# Mutating a helical minibinder against RecX

The site on regulatory protein RecX from Bacteroidales posed a mixed chemical problem. Leucine and methionine side chains lay among lysines and arginines, so a binder had to cover nonpolar surface while accommodating the charges around it. Nothing was measured: all structures and outcomes here came from computational prediction.

Target sequence: MKIYTEEELLNKTSSLCSTSEHCISEIDDKLRRRGASEEMIGHIISKLLKENFIDETRYAKAFVRDKYRFNKWGIAKIRLALKMKRINHNDIETALDEIDRKEYLSILGDIIQSKRKSVKAKDKYEMNGKLIRFALSKGYEIDEIRLIIEQ

Starting binder, 91 residues: GDDDDDDDDDEDNEERQERKDAALEQSFRVFYQLIEEVKEPELAALVQKAAPLLMPGDLGDFVDGSKKVLKKLKDPELRAKLKSIIEALEQ

Here is the predicted structure of the unmutated complex.
Amino acid sequence: MKIYTEEELLNKTSSLCSTSEHCISEIDDKLRRRGASEEMIGHIISKLLKENFIDETRYAKAFVRDKYRFNKWGIAKIRLALKMKRINHNDIETALDEIDRKEYLSILGDIIQSKRKSVKAKDKYEMNGKLIRFALSKGYEIDEIRLIIEQ
Amino acid sequence: GDDDDDDDDDEDNEERQERKDAALEQSFRVFYQLIEEVKEPELAALVQKAAPLLMPGDLGDFVDGSKKVLKKLKDPELRAKLKSIIEALEQ
């Protein structure tokens, strides 16, 4: 097993944070996998926070924008994913509040329309059921989905 | 051939699917609540292992993970919610 010094781990993680956003839990996990002690992890994360390599408000906002625009995730799925990463409640909700509501619903409409082209169904009822299940799995809310499908 | 009772089977399937749909939607909220409220380390670890299975939508593995959580979960309200989700997603 290779043994890393605290300085080597700090350099690796600060370099990683320079190329893309990371949250505390991600860096914590990477350090533990490399054998860092609890004390080393605490020192490194404190320094990354102090030097703004990690900023969980910034992380959450970037995560939300990426997931709803790129992965086409609904808010419920994004909220849970950030909670799993141990992002605090205020950062999660602040980031979700930045979602452009019109853009978000337009994306839902687009993915439903695209899915409709690839789904085979006997009638309109069966088609709508398959579309609803698809959109629910991506984290969208049933009321929003029904509003779009009825259009 | 065998005369299939399509209308009765379709309506039973529709009700089953509606329960599955509601359970899937509720699963996101219930697991958010579980992560927030469960403090016991062993149970929290089970919750953290099961929650990611919702992300790719692998409901079979998610149900299995949820059953492990249910086995140790003691809060009556959360137990009822989680049990209802598991039952709907299984059948």

All mutations were in the binder. Each variant was built on and compared with the incumbent, the best design so far.

## Q to M at position 17, F to W at position 28

On binder helix 1, Q17 hydrogen-bonded to target R133, and F28 nestled against target A76, K77, L80 and G139. The variant's predicted affinity sank far below the incumbent's, and no reliable binding mode emerged. Methionine gave up the hydrogen-bonding amide, and tryptophan may have been too bulky.

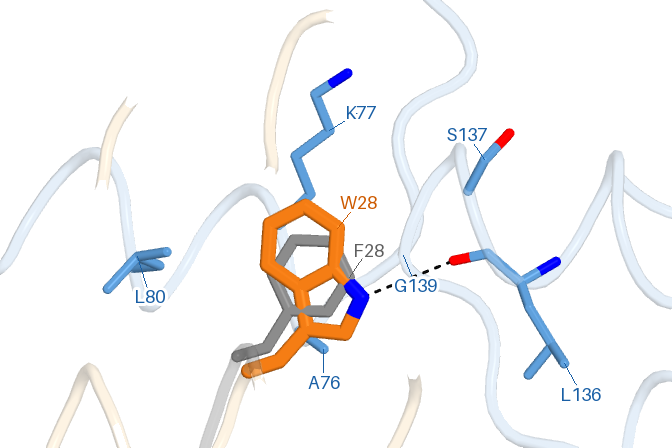
F to W at position 28, with the old side chain gray, the new one orange, and target residues including A76, K77 and L80 blue. Only one of the repeated predictions is pictured each time, with dashes for its possible hydrogen bonds; the description keeps to bonds found in a majority of the models.

## Q to L at position 17, F to E at position 28

These mutations made the partner of target R133 nonpolar and replaced the ring beside target L80 with an acid. Predicted outcome: a large loss of affinity. The binder could not be placed with confidence. Burying a carboxylate was probably costly, and leucine could not supply glutamine's hydrogen bond.

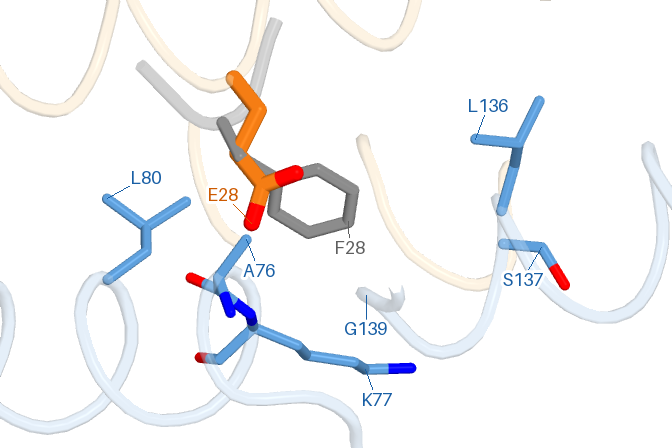
F to E at position 28, overlaid on the earlier pose, with target A76, K77 and L80.

## E to Q at position 25, I to L at position 35

On binder helix 1, E25 lay against target L136 and I142 and hydrogen-bonded to the latter's backbone, while I35 touched target K83 and M84. Our model estimated that the pair greatly boosted binding, and this variant became the incumbent.

Q25 kept its contacts with target I142, and L35 kept isoleucine's partners. Binder F31 eased away from target L80, and binder E36 no longer packed against target K83, though it held a salt bridge to it. A neutral amide may have suited the target backbone better, or leucine may have fitted more comfortably; neither was tested alone.

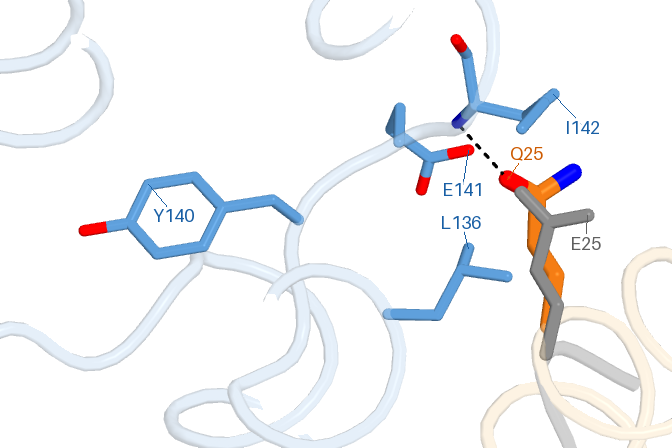
E to Q at position 25, with target L136, Y140, E141 and I142.

## Q to P at position 48, M to L at position 55

On binder helix 2, Q48 grazed target R86. M55 spread over target K77, L80, A81 and M84, its backbone hydrogen-bonding to that lysine. The variant's modelled affinity fell far below the incumbent's, with no dependable pose. Proline probably disrupted the helix, and leucine may have lacked methionine's reach.

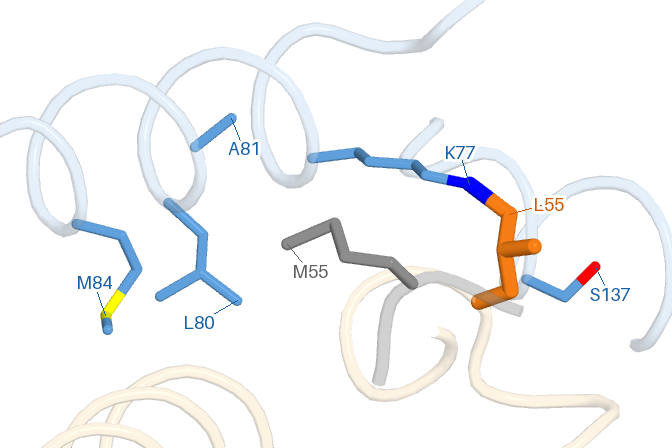
M to L at position 55, with target K77, L80, A81 and M84.

## M to L at position 55, L to E at position 59

The replacement of M55, beside target K77 and L80, was here paired with a mutation of helix 3 residue L59, which had no persistent target contact. The predicted outcome was a loss of affinity. L55 retained the backbone hydrogen bond and contact with target K77 and M84, but lost target L80 and A81. The shorter, branched side chain probably covered this patch less well, although E59 may also have unsettled the binder's fold.

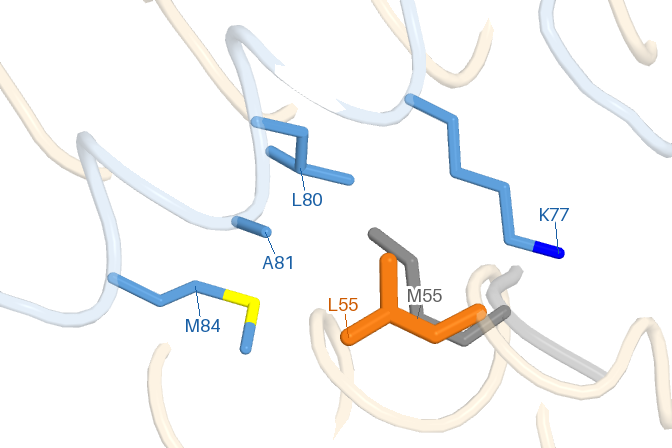
M to L at position 55, beside target K77, L80, A81 and M84.

## F to L at position 31, L to E at position 35

Binder F31 only brushed target L80, whereas L35 rested on target K83 and M84. Our model estimated that these mutations sharply diminished binding, and it found no convincing pose. Despite the nearby lysine, glutamate was probably a poor cover for methionine and the hydrocarbon stem of lysine. Losing the ring at position 31 may have added to the cost.

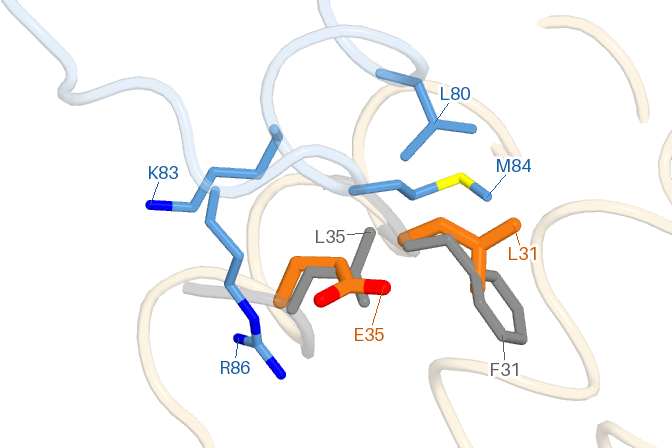
L to E at position 35 and F to L at position 31, with target L80, K83 and M84.

## E to H at position 18, Y to Q at position 32

On binder helix 1, E18 had no regular target partner. Y32 lay against target R79, L80, K83 and I92 and hydrogen-bonded to target H89. The variant's expected affinity dropped far below the incumbent's.

H18 skimmed target R146. Q32 found a hydrogen bond to the backbone of target A76 but lost target H89 and I92, suggesting that a new polar contact could not replace tyrosine's reach.

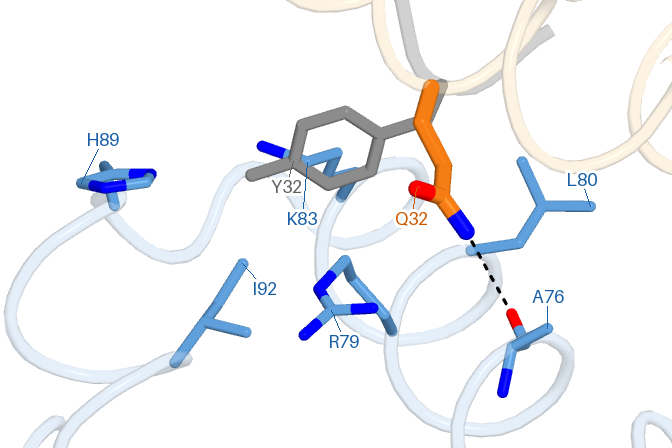
Y to Q at position 32, with target A76, R79, H89 and I92.

## F to Y at position 28, E to Y at position 36

Tyrosine replaced both F28, seated against target A76, K77, L80 and G139, and E36, salt-bridged to target K83. Predicted outcome for the pair: a large loss of affinity.

Y28 kept those neighbours and hydrogen-bonded to the backbone of target S137, and binder Q25 gained a hydrogen bond to target E141. Y36 merely leaned on the lysine. The missing salt bridge or the cost of burying a hydroxyl may have outweighed the added bonds.

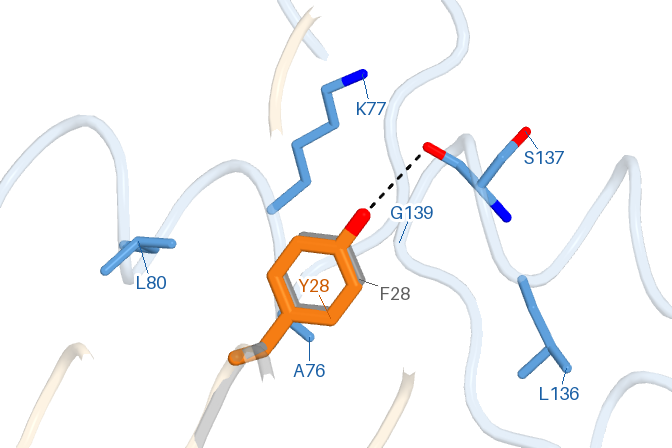
F to Y at position 28, with target A76, L80, S137 and G139.

## L to W at position 35, E to Q at position 36

Binder L35 covered target K83 and M84, and E36 paired with that lysine's charge. By our model's estimate, the mutations greatly weakened binding. No trustworthy pose remained. Tryptophan may have crowded the surface, and neutral glutamine could not form a salt bridge.

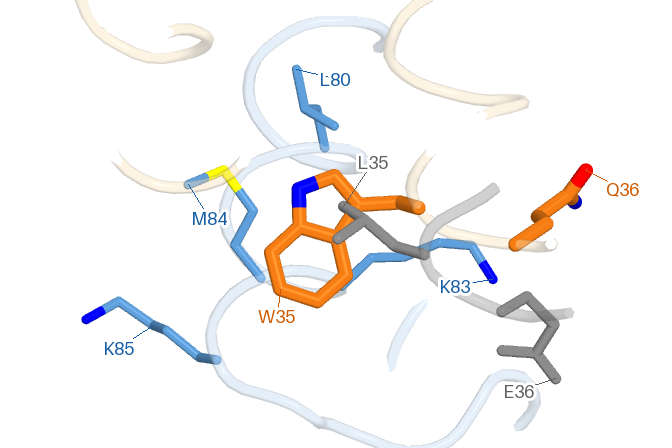
L to W at position 35 and E to Q at position 36, with target K83 and M84.

## E to F at position 36, A to G at position 51

E36 formed the salt bridge to target K83, and A51, on binder helix 2, touched target M84. The variant's computed affinity sank far below the incumbent's, and its placement was uncertain. Phenylalanine removed the charge, while glycine removed a contacting methyl group and may have loosened the helix.

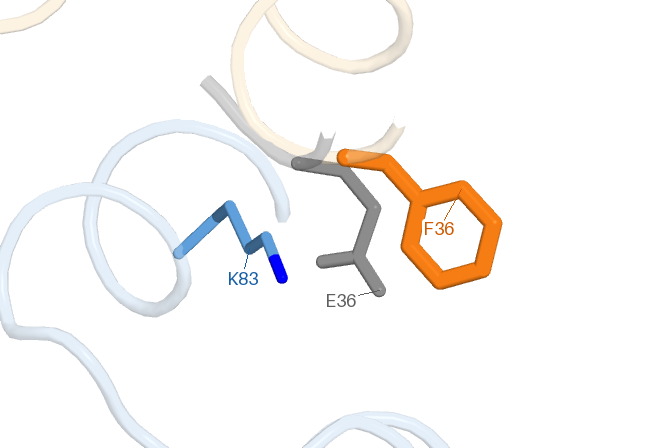
E to F at position 36, with target K83.

## E to L at position 14, Y to I at position 32

On binder helix 1, E14 rested on target Y125, and Y32 reached across target R79, L80 and K83 to H89 and I92. The prediction was a large loss of affinity.

L14 made no lasting contact, and I32 lost target H89 and I92, although binder E36 gained packing against target K83. Isoleucine missed the same partners as glutamine had, suggesting that nonpolar character was no substitute for tyrosine's length and hydroxyl.

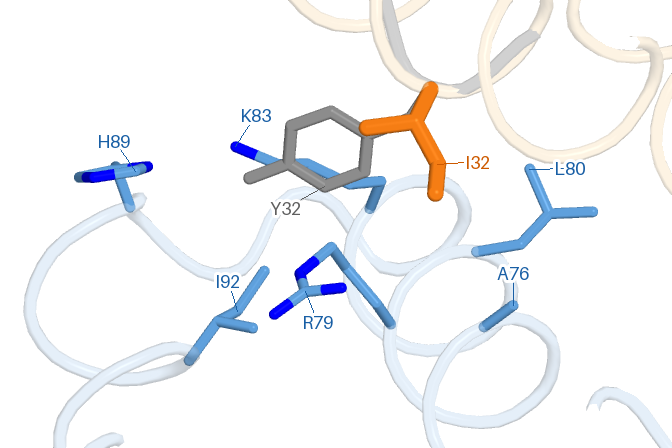
Y to I at position 32, with target R79, K83, H89 and I92.

## D to T at position 21, Q to I at position 25

Binder D21 lay on target L136, and Q25 hydrogen-bonded to the backbone of target I142. Our model estimated that this pair severely diminished binding.

T21 only grazed target R133 and L136. I25 contacted target L136 instead of I142, and binder E36 gained packing on target K83. The lost backbone bond, which both glutamate and glutamine had made, was a plausible cause, as was placing β-branched residues in a helix.

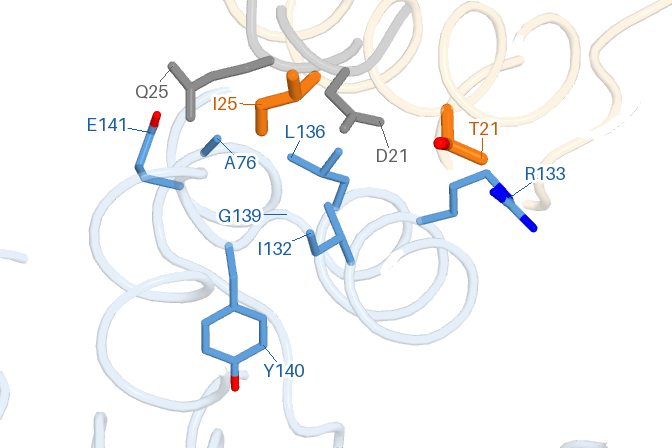
Q to I at position 25 and D to T at position 21, with target R133, L136 and E141.

## E to Q at position 36, A to V at position 51

These mutations neutralized the partner of target K83 and enlarged the alanine against target M84. The variant's predicted affinity fell below the incumbent's.

Q36 touched the lysine without a salt bridge. V51 reached target L80 as well as M84, and binder Q48 settled against that methionine, but binder M55 lost its backbone hydrogen bond to target K77. The extra packing apparently did not repay the polar losses.

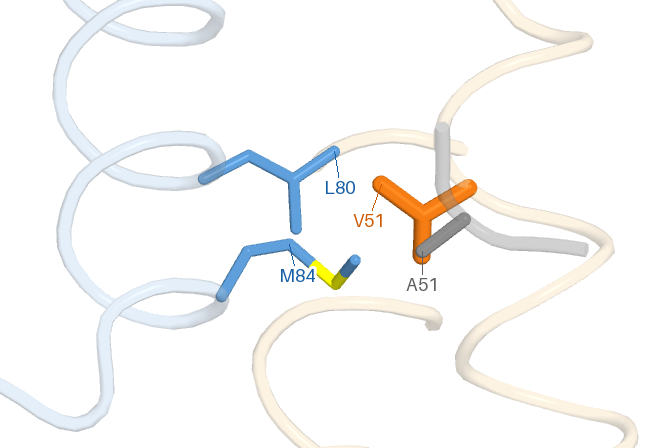
A to V at position 51, with target L80 and M84.

## R to I at position 29, E to Q at position 36

Both helix 1 residues formed salt bridges, R29 with target E141 and E36 with target K83. Predicted outcome: a steep loss of affinity.

I29 had no stable target contact, while Q36 touched and hydrogen-bonded to the lysine. The binder shifted, and its M55 lost hold of target K77 and L80. The charge pairs may therefore have helped to orient the whole binder.

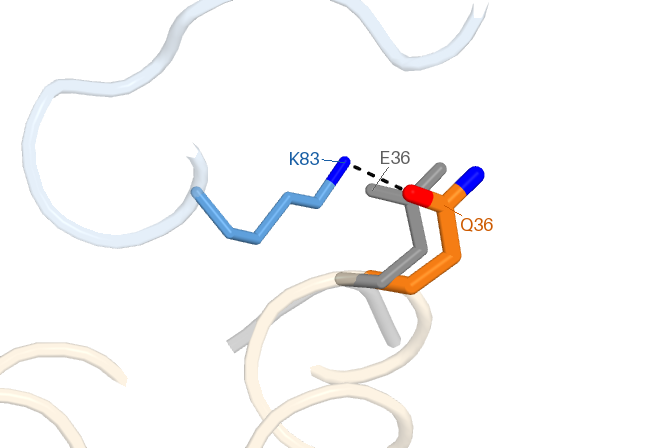
E to Q at position 36, with target K83.

## L to E at position 24, L to V at position 35

On binder helix 1, L24 covered target L136 and S137, and L35 covered target K83 and M84. Our model estimated much weaker binding and could not settle on a pose. Glutamate probably put charge against a nonpolar patch, and valine may have been too small where isoleucine and leucine had both fitted.

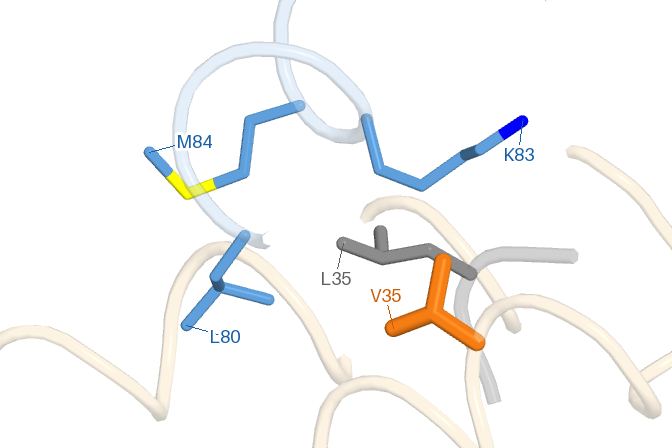
L to V at position 35, overlaid on the earlier pose, with target L80, K83 and M84.

## E to K at position 37, P to D at position 56

Neither E37 on binder helix 1 nor P56 on helix 2 touched the target consistently. The variant's predicted affinity rose above the incumbent's, and both mutations were kept. K37 and D56 made no sustained contact either, so the contacts did not explain the gain. Effects on the fold or on longer-range electrostatics were possible.

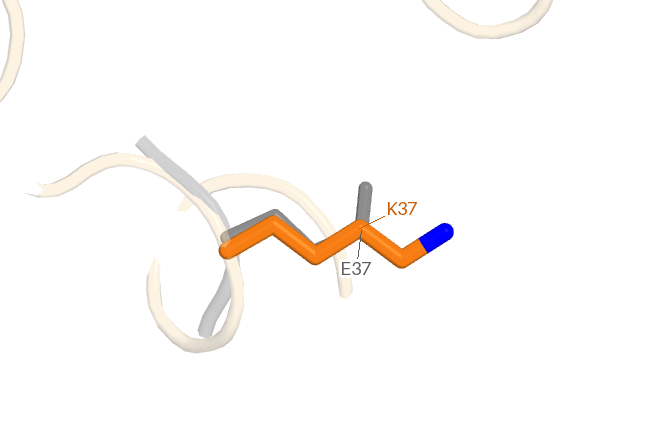
E to K at position 37, with no target residue close enough to draw.

## The resulting design and what the predictions favored

That variant was the best overall, with predicted binding far stronger than the start's. It carried E to Q at position 25, I to L at position 35, E to K at position 37 and P to D at position 56.

Final sequence: GDDDDDDDDDEDNEERQERKDAALQQSFRVFYQLLEKVKEPELAALVQKAAPLLMDGDLGDFVDGSKKVLKKLKDPELRAKLKSIIEALEQ

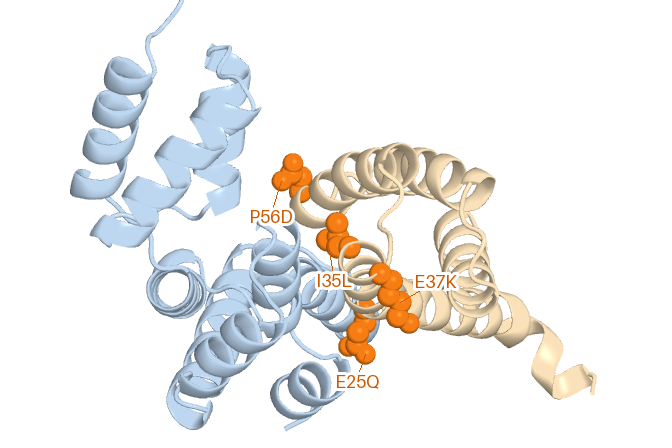
The final complex, with the target pale blue, the binder pale orange and the mutated side chains as orange spheres.

Because mutations came in pairs, preferences at single positions remained inferences. The predictions favored a nonpolar stripe on binder helix 1: L24 on target L136, F28 against target A76 and L80, and L35 over target K83 and M84. Position 32 favored tyrosine, which reached target H89 and I92. On binder helix 2, small A51 and long, flexible M55 covered the surface around target M84.

Around this core, the predictions favored matched polar groups: binder Q17 at target R133, binder Q25 at the backbone of target I142, and salt bridges from binder R29 and E36 to target E141 and K83. They disfavored variants with acids at positions 24, 28 or 35, larger rings at 28, much larger or smaller residues at 35, shorter ones at 32 or 55, neutralized salt bridges, or new proline or glycine at 48 or 51. Added contacts did not rescue predicted affinity when established ones were lost.